User: This site on an HTH gntR-type domain-containing protein from Actinomycetes mixes an exposed strand edge, greasy patches and arginines. How can a minibinder satisfy backbone hydrogen bonds, cover nonpolar surface and accommodate charge all at once?

Target: MSRAPRYQVIYDDLVSQIRAGALSKDSRLPGETELAKQYGVSRMTVRQALDLLESERFVIRRQGSGTFVSDHAEHGRRLNRLRSFADEIADTGGTASSRVVRCETAPASAEVAEAFGIAEGDLTNRLTRVRLIGGVPAALQDAWVPYSAAPSLSREPLVDDSLYRTLTKRFGVELRYADQSMVAVLLDAEQADLLGTQPGRPALEIHRTTYGSRGEVVEFTTSWTLPEFPFLMRIDAE

Starting binder: MSEEREEYKDEDGNIHLKMRLDLESENGYRGTTHVNLVSKDKELIEEFASFAIKLSKIFVDPEKANIFY

Predicted structure:
């Protein structure tokens, strides 16, 4: 790409001014006509830049009053970085892969036993993985499957690098529905190290319980999912 | 999808956003997601709410979720 579109140049310049404090939060931007004059472009080009700034929450429009720098312009920068990151990954092919940290038969902890409705200490399969898209870590997963559902899970590589395809294709497990809970957390040191990032980075902690056709629990996974993941999963975006 | 949402601020100034998302895929897979977000930063809450909604839409269908799981 040898040259940015004219609206992108305007967008980048306005973002730079917001970051530098030349356009402070709650301040009013010049109108479209004045901006067009300042940048030597059409009003439509300015409007396109302002539409982008608004969609990324750098600015808000107040009907009849003009366009203002958002109280939350810092968060707009986060969304902008996530979109740029996803575009870069798409350019490189964006293939999913994983790094297996652990794959073993393990006795159920109290939490896992409760989730499965089994006794603490009953055998399960434990699979801990880092999921990567385009070589970029996107999630850390700690999955548990009852031993009876998948008696030899740990003895062979996963089908298509997928726990779910392995359960369905190799073990004949049906996946019918799931219940989830999600909380925002700050990554601890071990999680951050496995994900190749810093402690204290925000992530979604997801607890997922998956049920089979008879209502039996077939999988319980705790995962820590980085904000980049939804942009990397653009297959069904929006 | 249906969404139920409750938001309040506690004594320490933390914003609590609780959501219940009920989803059904084209293939008849269904799922419920409970989201609980706590922060003093309203925009961070909204970013993570959007994030949680996107993940929930992907994860309701096991064929889409297998790229993650």
């Amino acid at each position: 790409m040898s040259r940015a579109p004219r609206y992108q140049v305007i967008y980048d310049d306005l973002v730079s001014q917001i970051r530098a404090g030349a356009l402070s939060k709650d301040s009013r931007l010049p109108g479209e006509t004045e901006l067009a004059k300042q940048y030597g472009v059409s009003r439509m080009t300015v409007r396109q830049a302002l539409d982008l700034l608004e969609s990324e929450r750098f600015v808000i429009r107040r009907q009849g009053s003009g366009t203002f720098v958002s109280d939350h312009a810092e968060h707009g920068r986060r969304l902008n970085r996530l979109r740029s990151f996803a575009d870069e990954i798409a350019d490189t092919g964006g293939t999913a892969s994983s790094r297996v940290v652990r794959c073993e038969t393990a006795p159920a902890s109290a939490e896992v036993a409760e989730a499965f409705g089994i006794a603490e200490g009953d055998l399960t399969n434990r699979l801990t993985r880092v999921r990567l898209i385009g070589g970029v870590p996107a999630a850390l997963q700690d999955a548990w499957v009852p031993y009876s559902a998948a008696p030899s899970l740990s003895r062979e590589p996963l089908v298509d690098d997928s726990l779910y395809r392995t359960l369905t294709k190799r073990f004949g497990v049906e996946l019918r529905y799931a219940d989830q809970s999600m909380v925002a957390v700050l990554l601890d040191a071990e999680q951050a190290d496995l994900l190749g990032t810093q402690p204290g980075r925000p992530a979604l902690e997801i607890h997922r319980t998956t049920y089979g056709s008879r209502g039996e629990v077939v999988e319980f996974t705790t995962s820590w999912t980085l904000p980049e993941f939804p942009f990397l999963m653009r297959i069904d975006a929006e | 999808m249906s969404e139920e949402r409750e938001e309040y601020k506690d004594e320490d100034g933390n914003i609590h956003l609780k959501m219940r998302l009920d989803l059904e895929s084209e293939n008849g897979y269904r799922g419920t997601t409970h989201v609980n977000l706590v922060s003093k930063d309203k925009e961070l809450i909204e970013e993570f709410a959007s994030f949680a909604i996107k993940l929930s839409k992907i994860f309701v269908d096991p064929e889409k979720a297998n790229i993650f799981y």

Expert: All structures and effects on binding here are computational predictions, not measurements. The binder lays its third strand along that edge, its first helix across nonpolar surface, and its short final helix and tail near the arginines. Each mutant is compared with the template, the best binder so far.

User: Gain, loss or no change from Phe48 to Asn, Phe68 to Val and Tyr69 to Arg?

Expert: A large predicted loss, with no reliable pose. In the template, Phe48 rests on target Pro202, Leu204 and Pro227, Phe68 on target Ala139 and Phe229, and Tyr69 on target Tyr164 and Arg208. Removing all these rings plausibly strips away too much packing.

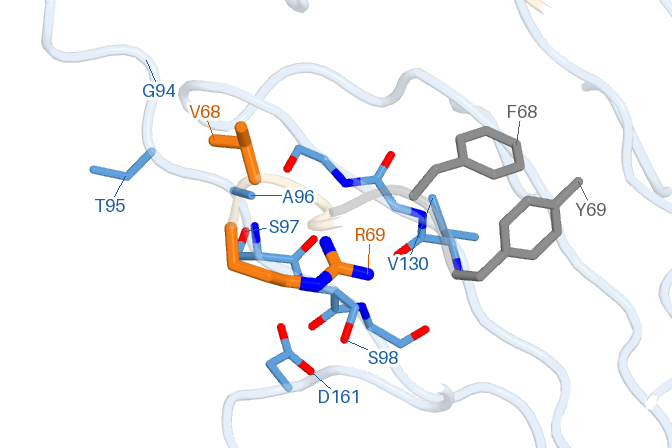
Tyr69 to Arg and Phe68 to Val, overlaid on the earlier pose near target Ala96, Arg131 and Leu132, with old side chains gray, new ones orange and target residues blue. Each close-up shows one of several predicted models, with close polar atoms joined by dashes; some don't hold up in repeat predictions, and the text doesn't count them.

User: Would Asn36 to Lys, Leu37 to Ala, Glu43 to Ile and Ala52 to Ser leave binding unaffected?

Expert: No, predicted binding drops sharply. Lys36 extends the strand pairing, Ile43 still touches target His75, and Ser52 remains marginal. However, Ala37 gives up leucine's packing on target Val183 and Ala184, and binder Val35 leaves target Met182. Lost nonpolar contact may outweigh the extra pairing.

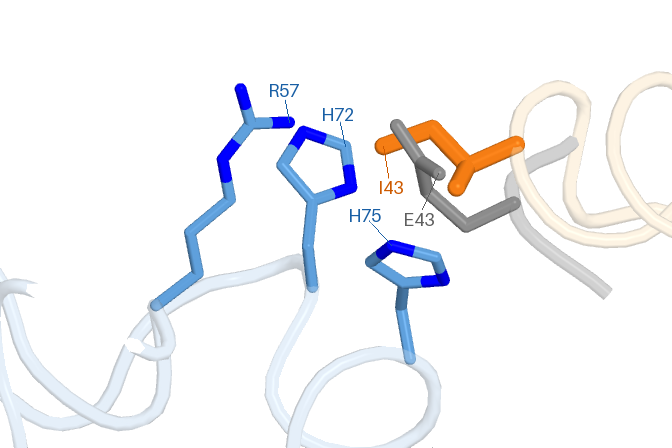
Glu43 to Ile, with target Arg57, His72 and His75.

User: Would Pro62 to Trp, Lys64 to Glu and Tyr69 to Leu disrupt binding?

Expert: Yes, severely in the prediction, and no dependable pose emerges. Lys64 has no stable contact to lose, but Pro62 sits against target Leu175. Bulky tryptophan could distort the short helix, while leucine lacks Tyr69's flat face for target Tyr164 and Arg208.

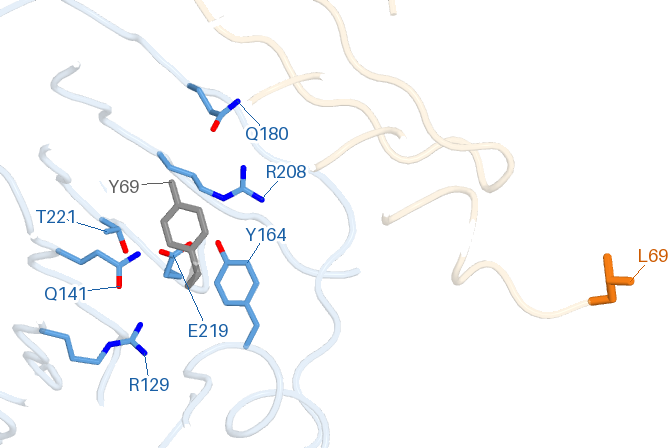
Tyr69 to Leu, overlaid on the earlier pose near target Tyr164, Arg208 and Thr221.

User: Is a mutant with Thr32 to Lys, Asp41 to Glu and Ala65 to Val expected to keep, gain or lose binding?

Expert: It is expected to lose binding. Lys32 adds backbone pairing with target Ala178, Val65 settles against target Tyr164, and Glu41 gives up only a glancing contact. Meanwhile, binder Pro62 leaves target Leu175 and binder Phe68 loses some packing, so the larger valine may unsettle their helix.

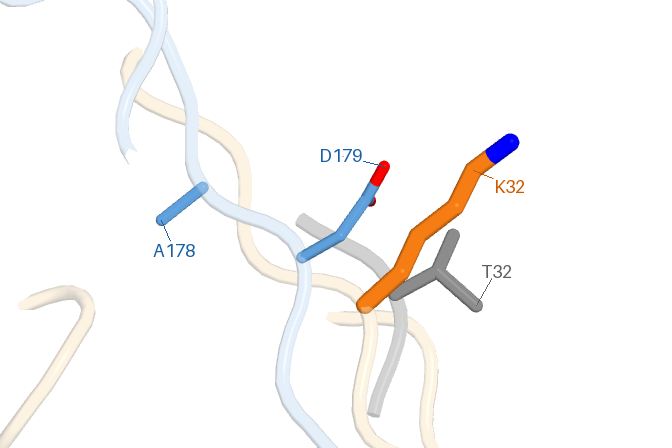
Thr32 to Lys, with target Ala178 and Asp179.

User: Do Phe48 to Ala, Ala52 to Val and Lys54 to Ser make a stronger binder than the template?

Expert: No, it is predicted to be far weaker, without a trustworthy pose. Ala52 and Lys54 only skim the target, whereas Phe48 covers the patch around target Leu204 and Pro227. Losing that ring is a likely cause, though the replacements aren't separated.

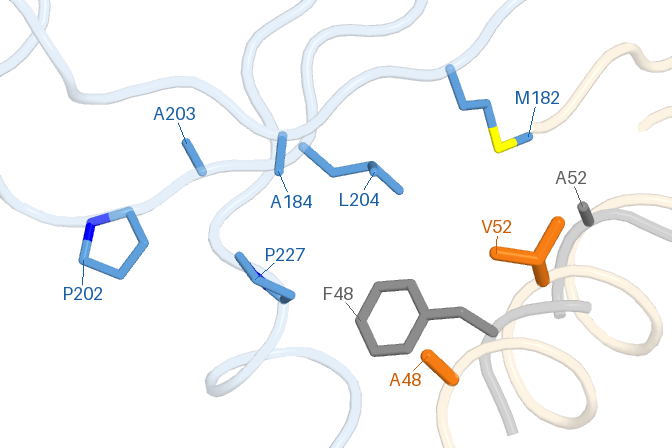
Phe48 to Ala and Ala52 to Val, with target Met182, Pro202, Leu204 and Pro227.

User: Gain, loss or no change from Glu3 to Met, His34 to Asp and Asn66 to Ser?

Expert: A predicted gain, making this the template. Ser66 hydrogen-bonds to target Arg165, which asparagine merely leaned on, and reaches target Tyr164. A small hydroxyl seems suited to this polar spot. Asp34 keeps the strand pairing and adds contact with target Ser181, so it may contribute too. Met3 stays off the interface.

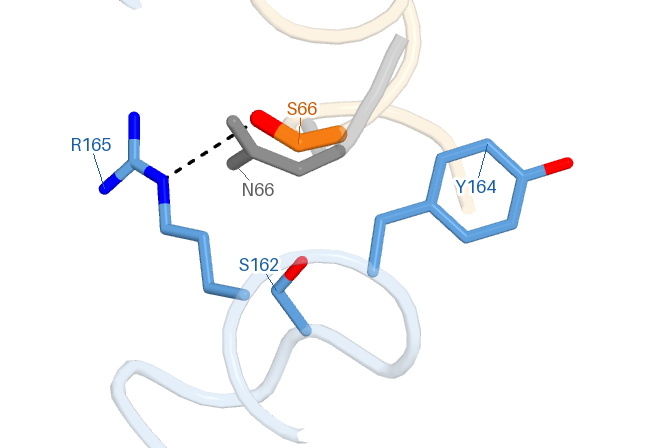
Asn66 to Ser, with target Ser162, Tyr164 and Arg165.

User: Is binding unaffected by Asp34 to Phe, Phe51 to Leu and Ser56 to Tyr?

Expert: No, modelled binding falls steeply and the pose becomes uncertain. Leucine may not span target Leu82, Thr225 and Pro227 as Phe51 does. The new rings could also crowd the area around target Gln180 and Met182, where Asp34 pairs and Ser56 grazes.

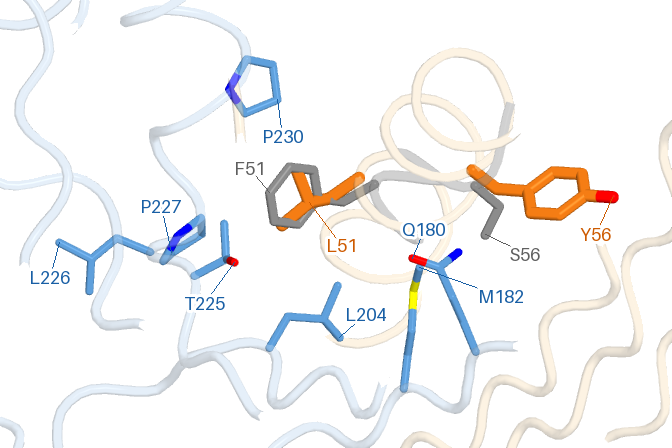
Phe51 to Leu and Ser56 to Tyr, with target Gln180, Met182, Thr225 and Pro227.

User: Would Arg30 to Leu, Asn36 to His and Glu46 to Tyr disrupt binding?

Expert: No, predicted binding looks undisturbed, and the template stays. Leu30, like arginine, only brushes the target. His36 retains the bond to target Met182, which uses backbone rather than side chain. Tyr46 finds target His75, without evident net benefit.

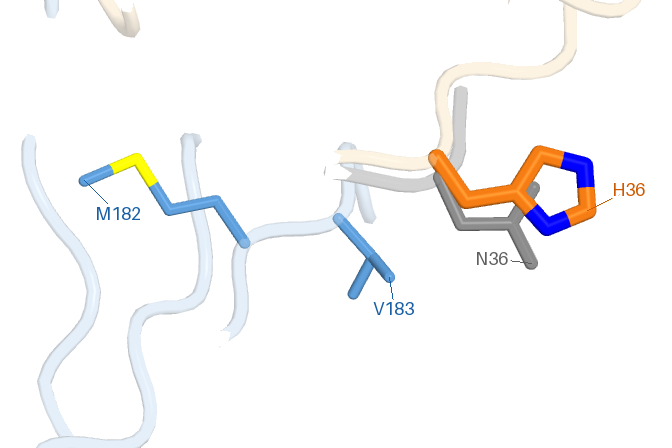
Asn36 to His, with target Met182 and Val183.

User: Should Thr33 to Val, Leu55 to Ile and Tyr69 to Trp keep, gain or lose binding?

Expert: They are predicted to lose a great deal. Valine matches threonine's shape but cannot make its hydrogen bond to target Gln180, a possible cause. Ile55 gains packing on target Met182 and Phe229, and Trp69 keeps tyrosine's contacts while bonding to target Glu219 and Thr221. Added contacts need not mean a better fit.

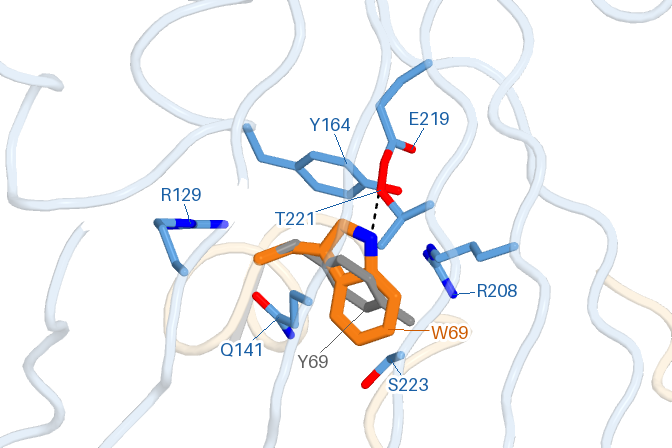
Tyr69 to Trp, with target Tyr164, Arg208, Glu219 and Thr221.

User: Is the mutant with Leu37 to Phe, Glu47 to Asp and Leu55 to Arg stronger?

Expert: No, far weaker by prediction. Arg55 puts a charge among target Met182, Ile206 and Met233, a greasy setting likely to favor leucine. Phe37 loses leucine's packing on target Val183 and Ala184, while Asp47 remains peripheral. The binder shifts, pulling its Phe48 off target Ala184 and Pro202.

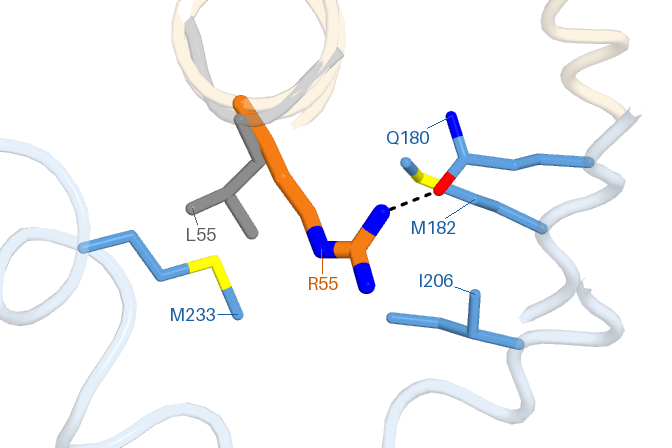
Leu55 to Arg, with the old binder overlaid on the new pose near target Met182, Ile206 and Met233.

User: Gain, loss or no change from Gly31 to Ser, Asp34 to His, Glu43 to Ala and Lys54 to Met?

Expert: A computed gain, and this becomes the template. Met54 lies on target Leu82 and Pro230, nonpolar partners that lysine never held. Ser31 meets target Ala178, and the binder shifts, extending its strand pairing to target Arg176. Together these may offset Ala43's lost salt bridge to target Arg78. The restored His34 keeps the backbone bonds.

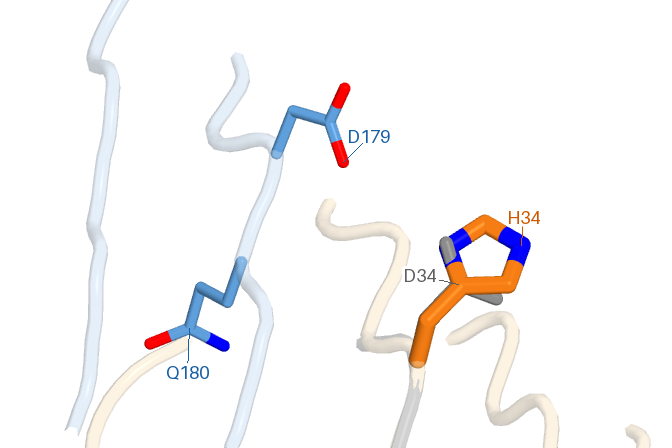
Asp34 to His, with the old binder overlaid on the new pose near target Asp179 and Gln180.

User: Would Ser25 to Gly, Tyr29 to Phe and Lys57 to Met leave binding unchanged?

Expert: No, predicted binding rises, and all three enter the template. Phe29 keeps tyrosine's contacts with target Leu175 and Arg176 and spreads onto target Tyr177, Ala178 and Thr210, perhaps nestling closer without the hydroxyl. Met57 reaches target Leu82 and Arg83, replacing a lysine that arginine could repel. Gly25 has no lasting contact.

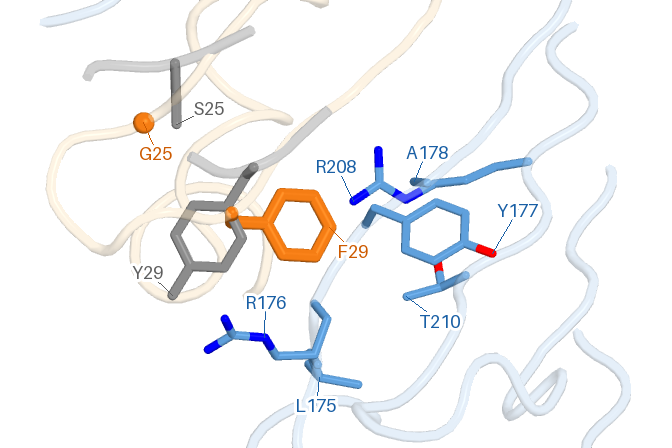
Tyr29 to Phe and Ser25 to Gly, with target Leu175, Tyr177, Ala178 and Thr210.

User: Would Pro62 to Leu, Glu63 to Arg, Phe68 to Tyr and Tyr69 to Phe disrupt binding?

Expert: Yes, heavily in the model, leaving no convincing pose. Arg63 replaces a salt-bridge partner of target Arg165 with a like charge. Tyr68 brings a hydroxyl toward nonpolar target Ile133 and Phe229, Phe69 removes one from more polar surroundings, and Leu62 sacrifices proline's rigidity. Any could matter.

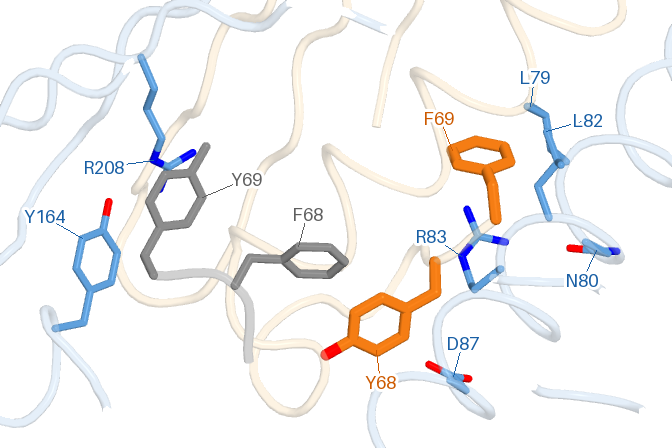
Tyr69 to Phe and Phe68 to Tyr, overlaid on the earlier pose with target Leu82, Arg83, Tyr164 and Arg208.

User: Are Met1 to Leu, Phe29 to Met and Phe48 to His expected to keep, gain or lose binding?

Expert: They are expected to keep it, so the template stands. Leu1 packs against target Leu79, Met29 retains part of phenylalanine's footprint, and His48 holds only target Pro227. The contacts don't fully explain this tolerance, though histidine does preserve a flat ring.

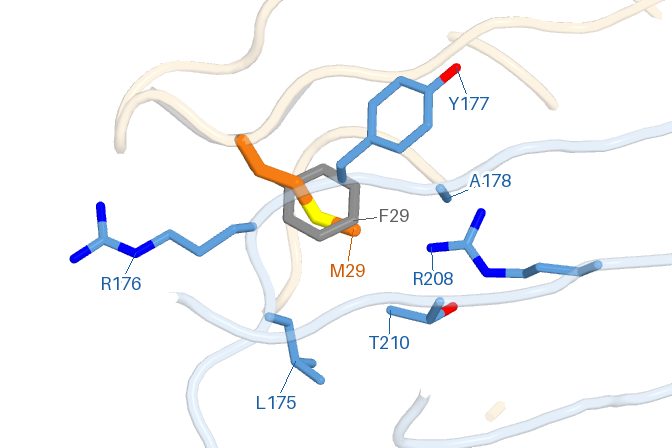
Phe29 to Met, with target Leu175, Arg176 and Tyr177.

User: Do Val35 to Met, Phe48 to Ile, Ala52 to Met and Ser66 to Tyr give a stronger binder?

Expert: No, a much weaker one is predicted. Met52 gains packing around target Met182, but Met35 loosens there, and Ile48 nearly abandons phenylalanine's patch. Tyr66 loses serine's hydrogen bonds to target Arg131 and Arg165. Both packing and polar fit appear to suffer.

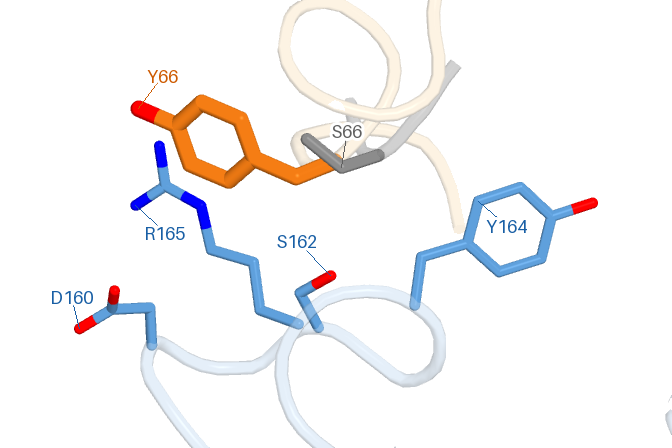
Ser66 to Tyr, with target Ser162, Tyr164 and Arg165.

User: Which design comes out best, and what does this target want?

Expert: The best is the template completed by Gly25, Phe29 and Met57, which also carries Met3, Ser31, Ala43, Met54 and Ser66. It has a confidently modelled interface and is predicted to bind far better than the start.

Final binder: MSMEREEYKDEDGNIHLKMRLDLEGENGFRSTTHVNLVSKDKALIEEFASFAIMLSMIFVDPEKASIFY

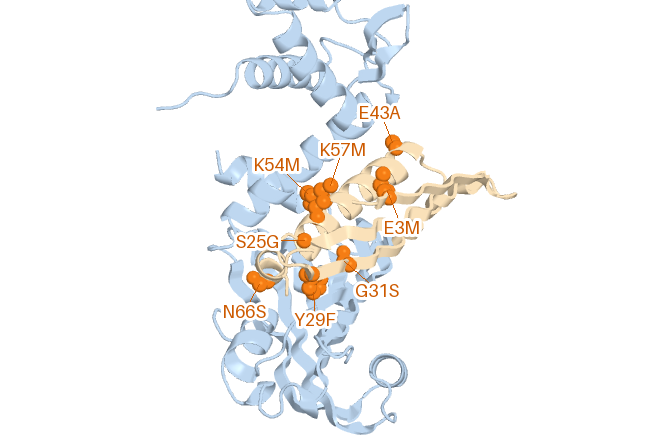
The final complex, with the target pale blue, the binder pale orange and side chains that differ from the start as orange spheres.

The predictions favor a binder strand, residues 30 to 36, paired with the target's edge from Arg176 to Met182, with Thr33 bonding to target Gln180. They favor nonpolar side chains at binder positions 29, 37, 54, 55 and 57, with the methionines covering the target helix around Leu82 and Ala86. Rings suit binder positions 48, 51, 68 and 69, although histidine is tolerated at 48 and neither alternative ring at 69 appears in an improved mutant. Beside target Arg165, the preference is for small, polar Ser66 and acidic Glu63.

The predictions discourage removing those rings, enlarging Ala52, replacing Pro62, burying charge at 55 or facing target Arg165 with another positive charge. Because the replacements come in groups, each preference remains an inference.